The target is an N-acetyltransferase domain-containing protein from Gammaproteobacteria.

Target sequence: MKLFTAQLQDVQKILPLYLGYRAFYQVDESAEKAEKFLTERMRNHESVIYFVEKDGMPVGFAQLYPLFCSLEMKRIWLLYDLFVAPEARKEGVAQMLLARADQLATETDSAFIMLSTATDNVRAQALYEKEGYVRDTQFFVYNKMVS

Starting nanobody, numbered sequentially rather than by an antibody scheme: EVQLVESGGGVVQPGGSLRLSCAASGFTSDFYFDHWVRQAPGKGPEWVSSISNSGDTRLYADSVKGRFTISRDNSKNTLYLQMNSLRPEDTALYYCARTEFERTRFFGPVIFNVYSSQGTLVTVSS

Predicted structure:
Amino acid sequence: MKLFTAQLQDVQKILPLYLGYRAFYQVDESAEKAEKFLTERMRNHESVIYFVEKDGMPVGFAQLYPLFCSLEMKRIWLLYDLFVAPEARKEGVAQMLLARADQLATETDSAFIMLSTATDNVRAQALYEKEGYVRDTQFFVYNKMVS
Amino acid sequence: EVQLVESGGGVVQPGGSLRLSCAASGFTSDFYFDHWVRQAPGKGPEWVSSISNSGDTRLYADSVKGRFTISRDNSKNTLYLQMNSLRPEDTALYYCARTEFERTRFFGPVIFNVYSSQGTLVTVSS
Repeated sequence: MKLFTAQLQDVQKILPLYLGYRAFYQVDESAEKAEKFLTERMRNHESVIYFVEKDGMPVGFAQLYPLFCSLEMKRIWLLYDLFVAPEARKEGVAQMLLARADQLATETDSAFIMLSTATDNVRAQALYEKEGYVRDTQFFVYNKMVS
Repeated sequence: EVQLVESGGGVVQPGGSLRLSCAASGFTSDFYFDHWVRQAPGKGPEWVSSISNSGDTRLYADSVKGRFTISRDNSKNTLYLQMNSLRPEDTALYYCARTEFERTRFFGPVIFNVYSSQGTLVTVSS
């Protein structure tokens, strides 16, 4: 198992995993659009992707987006995507990716990392709490769809 | 029960061509990507190319783009790699792999598995 920071040349290698992840909600999304999205975010320094390989194949993937916290006047990171093959979970790949995200936050002098997970995803909740994440109970998140 | 079996390796001169095949059996999902990966002597594995089940999405490492073509024949459940303009640095053990996604319910986590074959040796030398 080896962890990599994705470069532009790695986008096509990780694309099958990213497309499979998206297919749950976006079955008809074109590979071309997904590739363009990942490439443009990386090229513009608007994302960071870590992936773990086993036998030359990606088995785990994490994508973070930079944000800022105004009250701390510091960088923060949104860990938007985290998914790992079942076999690779037994080998600690999810923990490897989370640890690398912690290192990214330290390297960038960031205030914290934020994420969201489904309310019924007890396994993910347990993993994040074990890794030091604390559920926010003081603020609601409101979303407005923009047409 | 699931099996990937590759063939078509051999010795070829620089500038030559070779076609690899990978037969798949025992798989039940129709939601997957197939891949070619290579490992040169003394080096780590290197991803080469990927193709979707439909064949509509085809992806390549920069090092092989324009020289290698991935394809599949779904009637034979077989994956191919056409390698043209071969170079000594293409010498490697080539194996195929499948990333198989479970068709999820409307709501639930995405589940996937990765399977690999044993490999076939390609040697490019004078």

All structures and binding effects described here are computational predictions, not measurements.

The first mutant carries F101V in the binder's CDR3 loop, where Phe101 rests against Leu17 and Gly20 of a target helix. It scores far below the starting sequence, which remains the working design. Valine yields no reliable model of the complex. Because target Gly20 has no side chain, it probably leaves a hollow that a broad ring can cover and a short, branched residue cannot.

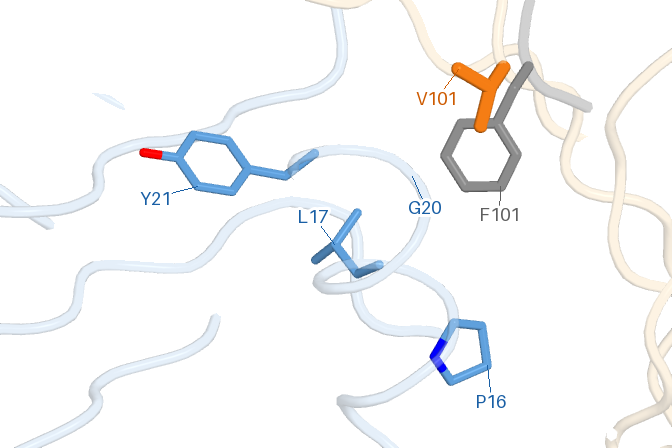
The F101V swap, with the old side chain in gray, the new one in orange and target Pro16, Leu17, Gly20 and Tyr21 in blue. Only one of the repeated predictions is pictured each time, with dashes for its possible hydrogen bonds; only those that persist from model to model count as bonds in the text.

At the base of CDR2, S50I replaces a serine that only grazes target Pro16. The swap is predicted to impair binding severely and is dropped. The binder cannot be placed with confidence, perhaps because the space beside the target helix is too narrow for isoleucine.

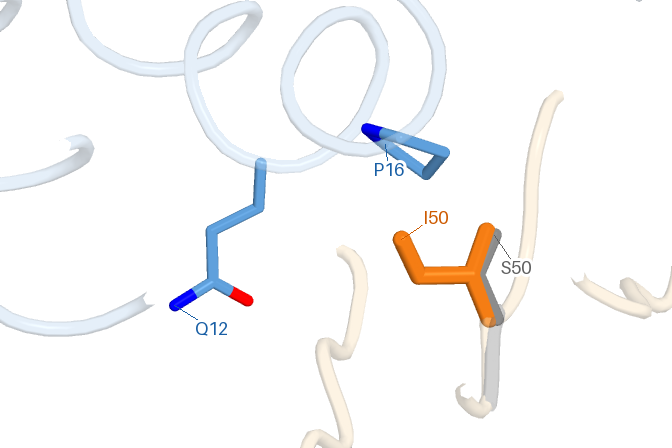
S50I overlaid on the earlier design's pose, near target Gln12 and Pro16.

F33V removes a CDR1 ring that lies against target Pro16. This mutant scores well below the working design and has no dependable bound arrangement. Aromatic faces pair well with proline rings, and valine probably lacks the reach and flat surface to substitute.

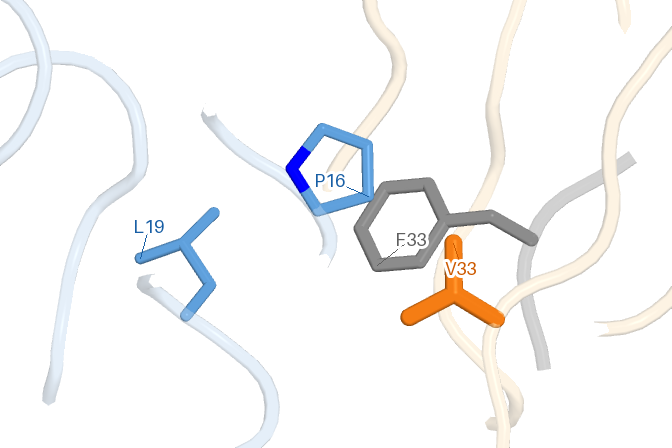
The F33V swap beside target Pro16 and Leu19.

S50W puts tryptophan in place of the binder serine at the edge of target Pro16. A large loss of binding is predicted, so Ser50 stays. No trustworthy complex emerges, but the similar results for an aliphatic and an aromatic replacement suggest that this position has little room for bulk.

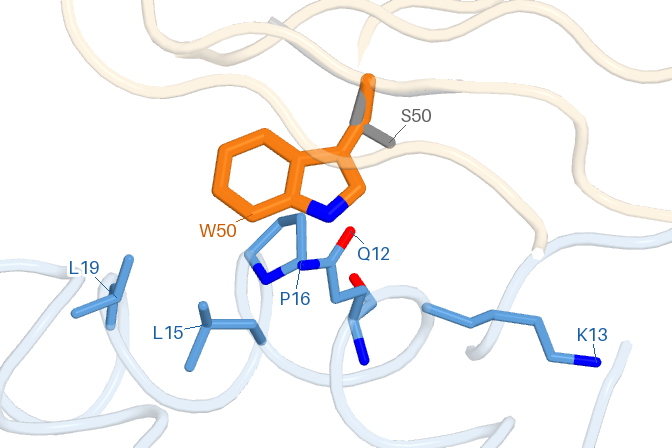
S50W superimposed on the earlier design's pose, with target Gln12, Lys13, Leu15, Pro16 and Leu19.

The next mutant combines L59V, F107A, G108Y and F112L. Binder Leu59, beside CDR2, contacts target Gln12, Leu15 and Pro16. In CDR3, Phe107 and Gly108 brush target Phe24, while Phe112 sits in a hydrophobic patch formed by target Leu17, Val59, Phe83, Val84 and Ala85. The combination scores far below the working design and is discarded. Its placement on the target is uncertain. Shrinking the binder's well-packed Leu59 and Phe112 is a plausible cause, although the effects of the swaps cannot be separated.

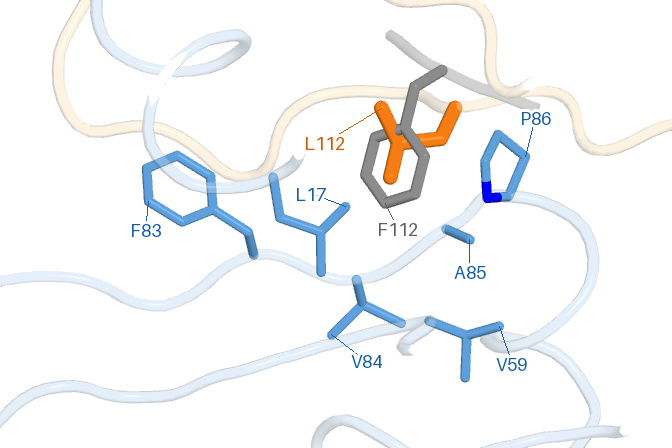
F112L from the combined mutant, among target Leu17, Val59, Phe83, Val84, Ala85 and Pro86.

On its own, G108F adds a ring to the CDR3 glycine that skims target Phe24. It is predicted to impair binding and is not kept. The new phenylalanine still makes only glancing contact with Phe24, and binder Ala97 loses its contact with target Met57. The added bulk may shift the loop or the seating of the binder without gaining useful packing.

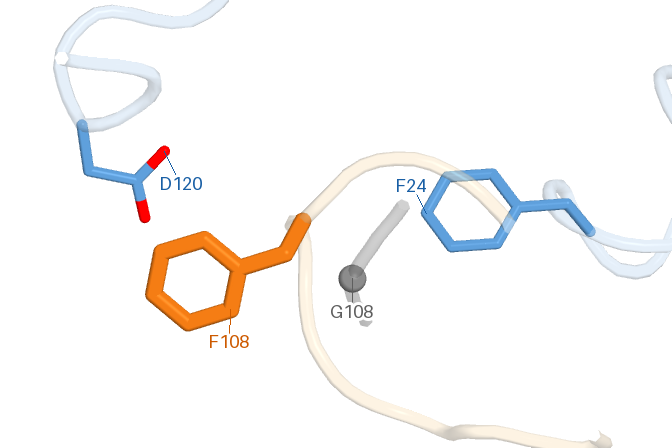
The G108F swap with target Phe24 and Asp120.

Further along CDR3, V110P replaces a valine that touches target Tyr21 and Phe24. The mutant scores above the working design and takes its place. Pro110 keeps the contact with Phe24 and, in this model, exchanges Tyr21 for Phe83 on a target strand. Proline suits these aromatic neighbors, and its restricted backbone may also steady the loop in its bound shape.

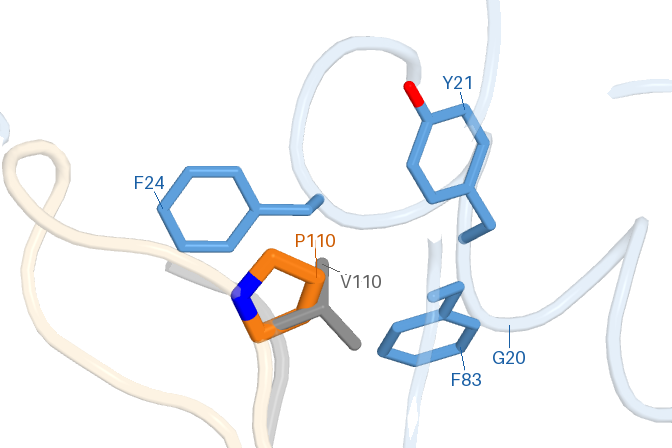
V110P surrounded by target Gly20, Tyr21, Phe24 and Phe83.

F33Y adds a hydroxyl to binder Phe33, which now contacts both Pro16 and Leu19 of the target. The result falls below the working design, and phenylalanine is retained. Tyr33 touches the same residues, so the contacts do not explain the loss. One possibility is that the hydroxyl is poorly accommodated against this nonpolar surface.

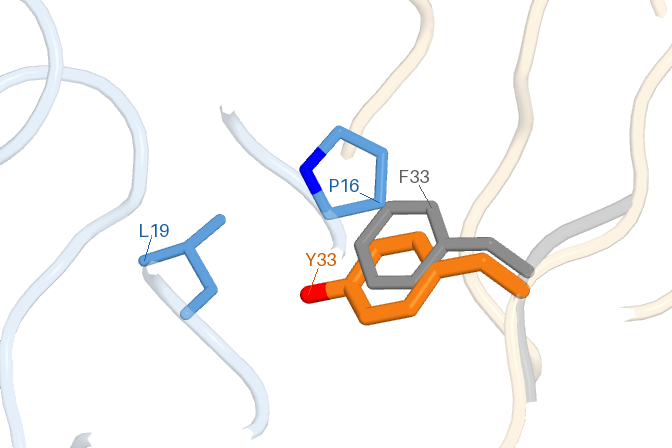
The F33Y swap next to target Pro16 and Leu19.

With L59Q, a polar amide replaces the binder leucine that lies along target Gln12, Leu15 and Pro16. This swap is predicted to impair binding strongly and is set aside. Gln59 reaches the same target residues, which points to chemistry as the likely cause: an amide is costly to shield from water against leucine and proline side chains that offer it no hydrogen bond.

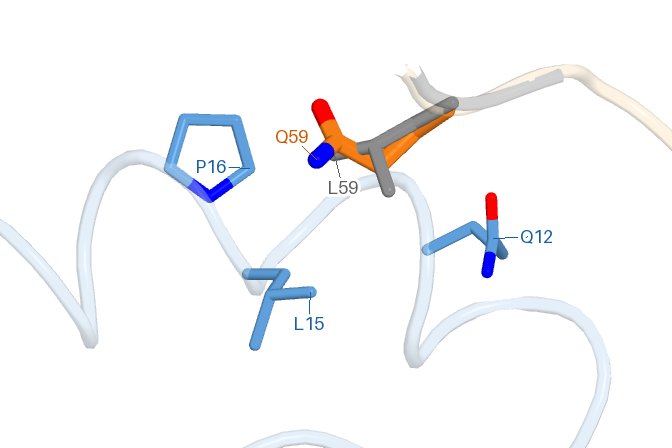
L59Q facing target Gln12, Leu15 and Pro16.

L59V keeps that binder position hydrophobic but shortens the side chain spanning target Gln12, Leu15 and Pro16. The mutant scores below the working design, leaving Leu59 in place. Val59 retains only the Gln12 contact. Taken with the glutamine result, this suggests that the site needs both nonpolar character and the reach of leucine.

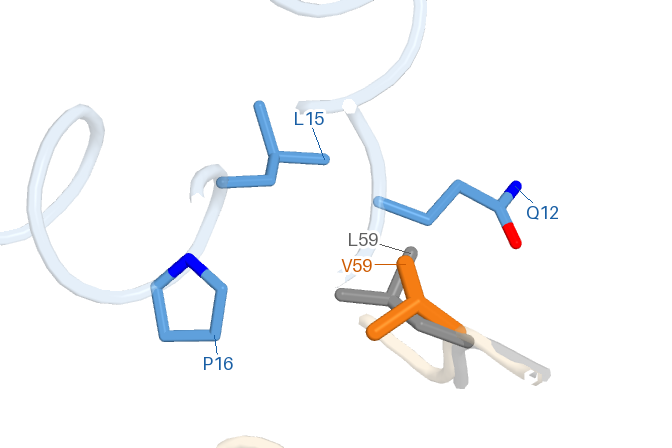
The L59V swap alongside target Gln12, Leu15 and Pro16.

Back in CDR3, P109G removes a proline that lightly touches target Phe24. The swap is predicted to improve binding and joins V110P in the working design. Gly109 has only marginal contact with target Phe24 and Asn121, so direct packing does not account for the gain. A flexible residue just before binder Pro110 may let the loop settle with less strain.

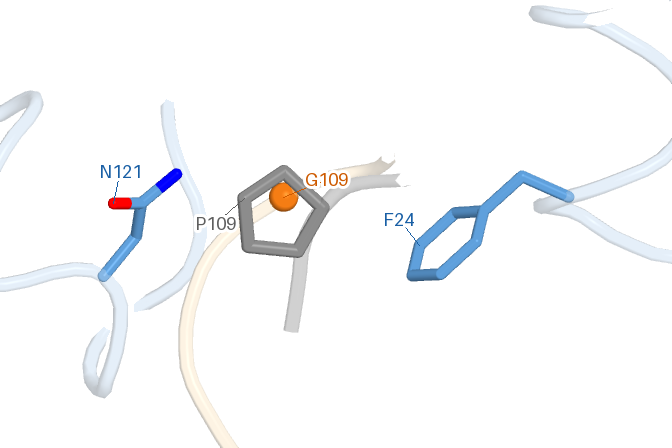
P109G near target Phe24 and Asn121.

S50W is now tested alongside the altered CDR3, with binder Ser50 still just reaching target Pro16. It scores far below the working design and is again rejected. As before, no reliable bound structure results, suggesting that the loop changes have not relieved the presumed crowding at this position.

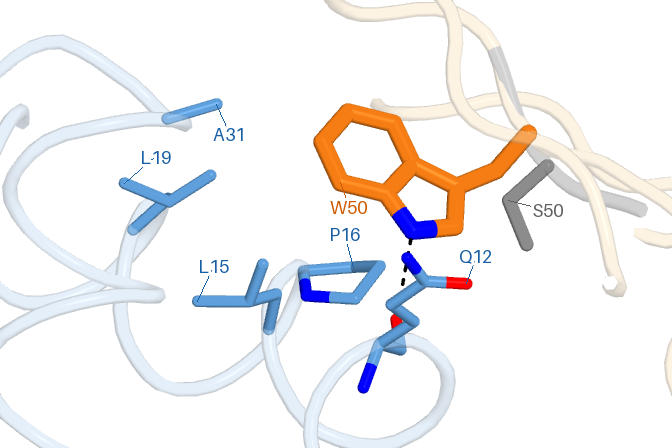
The S50W swap with target Gln12, Leu15, Pro16, Leu19 and Ala31.

F101L substitutes leucine for binder Phe101, whose neighbors on the target now include Phe83 as well as Leu17 and Gly20. Predicted binding is sharply impaired, and the phenylalanine stays. The mutant has no well-defined position on the target. Since neither valine nor leucine serves here, the size and flatness of the ring appear to matter beyond simple hydrophobicity.

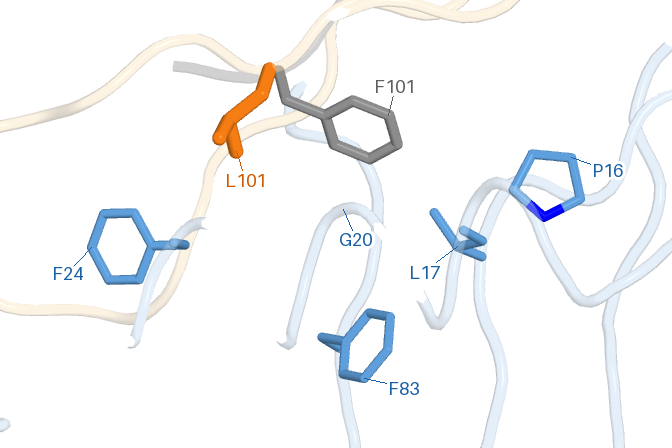
F101L among target Pro16, Leu17, Gly20, Phe24 and Phe83.

I111E introduces a negative charge in CDR3, where Ile111 leans on target Pro86. This mutant scores above the working design and is carried forward. Glu111 forms salt bridges with target Arg89 and Arg123. The gain probably comes from pairing with nearby positive charges that isoleucine cannot complement.

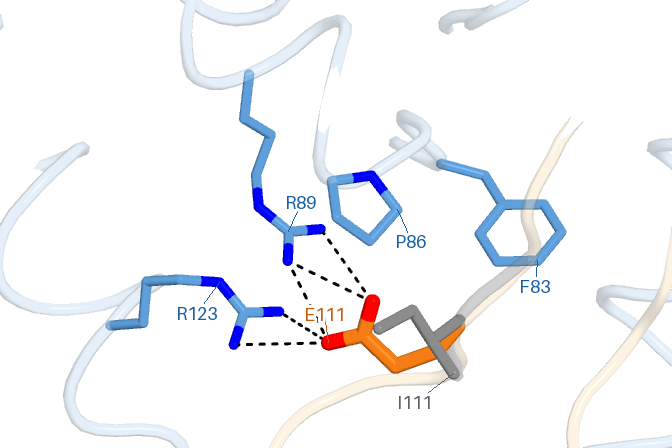
The I111E swap with target Phe83, Pro86, Arg89 and Arg123.

F33S, H35L, F101L and F107E are then made together. Binder Phe33 contacts target Pro16 and Leu19, binder His35 contacts target Pro16 and Met57, and binder Phe101 contacts target Leu17, Gly20 and Phe83. The binder's Phe107 has no consistent partner. The set is predicted to impair binding greatly, and none of it is kept. The complex cannot be modelled confidently. F101L is already damaging alone, and losing the ring at position 33 probably adds to the cost, while the effects of H35L and F107E remain unknown.

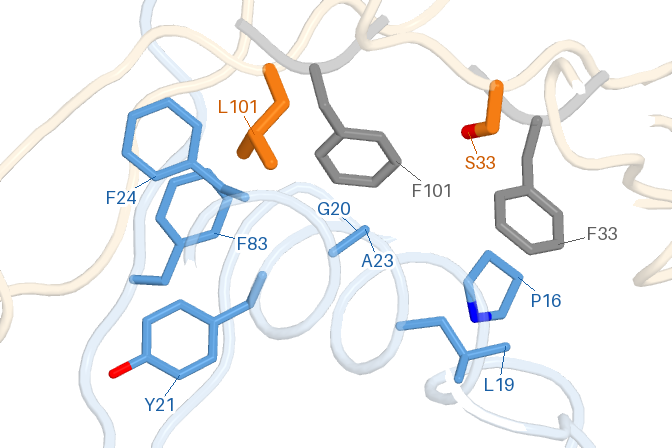
F101L and F33S with target Pro16, Leu19, Gly20, Tyr21, Ala23, Phe24 and Phe83.

Near the end of CDR3, N113Y replaces an asparagine in faint contact with target Pro86. The swap is predicted to improve binding and enters the working design. Tyr113 lies against Pro86, making a fuller contact than asparagine does. Its ring plausibly covers nonpolar surface on the proline, which binder Ile111 contacted before becoming glutamate.

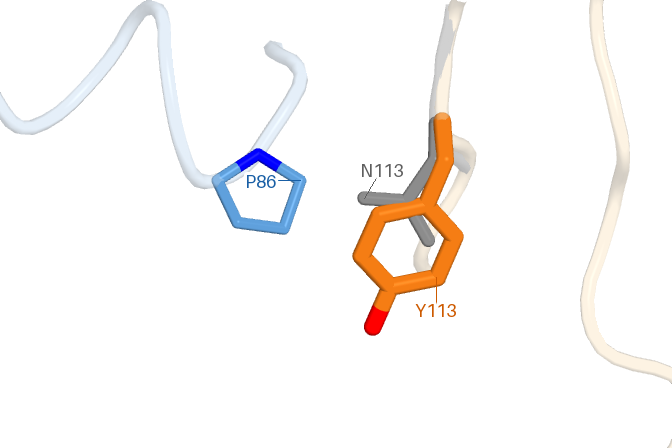
The N113Y swap beside target Pro86.

T104D places an acid at a CDR3 threonine that only brushes target Phe24. The mutant scores about level with the working design and is not adopted. Asp104 has no persistent contact with the target, so the swap seems to give up little and gain little in this setting.

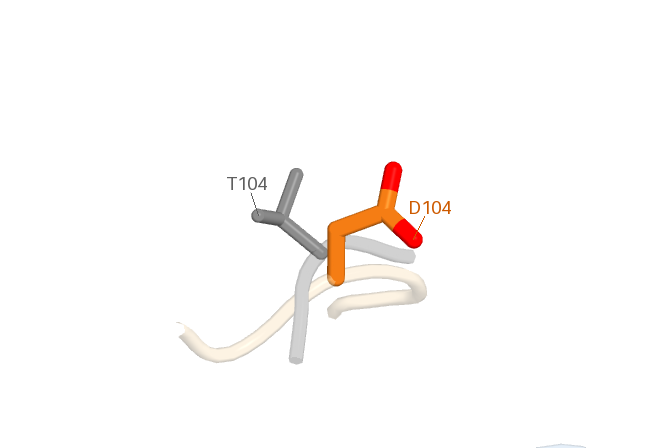
T104D, with no target residue close enough to be drawn.

Another mutant combines T104D with F31Y, E102T and F106D. In CDR1, Phe31 rests on target Gly20 and Ala23. In CDR3, Thr104 grazes target Phe24, while Glu102 and Phe106 have no stable target contacts. The combination scores above the working design, and all four swaps are kept.

Binder Tyr31 preserves the contacts of the phenylalanine, Thr102 lightly touches target Phe24, and Asp106 has no regular partner. Binder Asp104 now forms a salt bridge with target Arg123. Unchanged binder residues also gain contacts, Arg103 with target Phe24 and Phe107 with target Asn121. Because T104D alone is neutral, the accompanying swaps may reshape the loop and bring the aspartate within reach of the arginine, but no single swap can be credited.

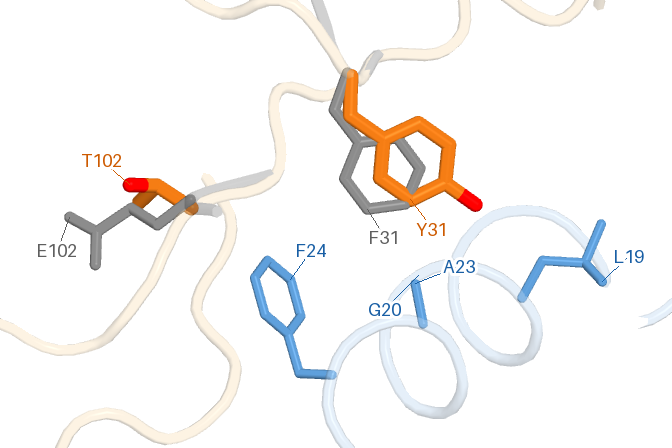
F31Y and E102T from the combined mutant, with target Leu19, Gly20, Ala23 and Phe24.

This mutant is the best design overall and carries F31Y, E102T, T104D, F106D, P109G, V110P, I111E and N113Y. It scores far above the starting nanobody, and its interface is modelled with confidence.

Final sequence: EVQLVESGGGVVQPGGSLRLSCAASGFTSDYYFDHWVRQAPGKGPEWVSSISNSGDTRLYADSVKGRFTISRDNSKNTLYLQMNSLRPEDTALYYCARTEFTRDRDFGGPEFYVYSSQGTLVTVSS

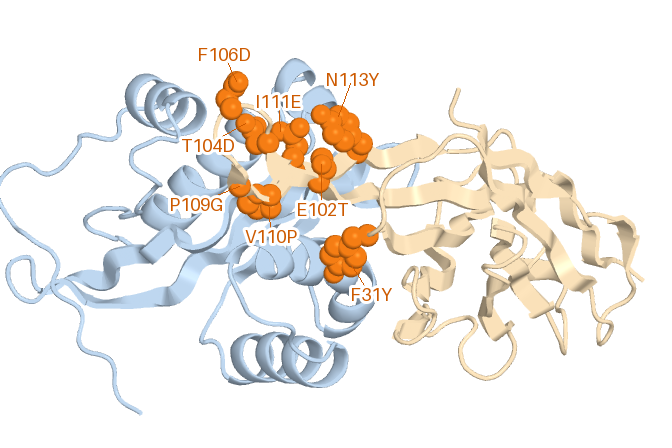
The final complex, with the target in pale blue, the binder in pale orange and the side chains that differ from the start as orange spheres.

The predictions favor a binder that covers the target helix around Pro16 and Gly20 with closely fitted nonpolar side chains. Phenylalanine is preferred at binder positions 33 and 101, and leucine at 59. Binder Phe112 fills the neighboring patch around target Val59 and Phe83, although its role is not tested alone. The rest of this face includes binder His35, Val37, Ala97 and Val114 around target Met57, and binder Trp47 against target Gln12 and Lys13. Hydrogen bonds join the backbone of binder Tyr60 to target Gln12, and binder Tyr95 to the backbone of target Asp55.

The predicted gains lie mainly in CDR3. They favor a flexible Gly109 followed by Pro110, which in the final model nestles among target Tyr21, Phe24, Tyr25 and Phe83, and an aromatic residue at binder position 113 against target Pro86. Acids suit the target's nearby arginines: binder Glu111 ends up paired with Arg89 and binder Asp104 with Arg123, the latter pairing appearing only with its companion swaps. The changes to avoid, by these predictions, are bulk at binder position 50, a large ring at 108, smaller side chains at 33, 59 or 101, and added polarity at 33 or 59.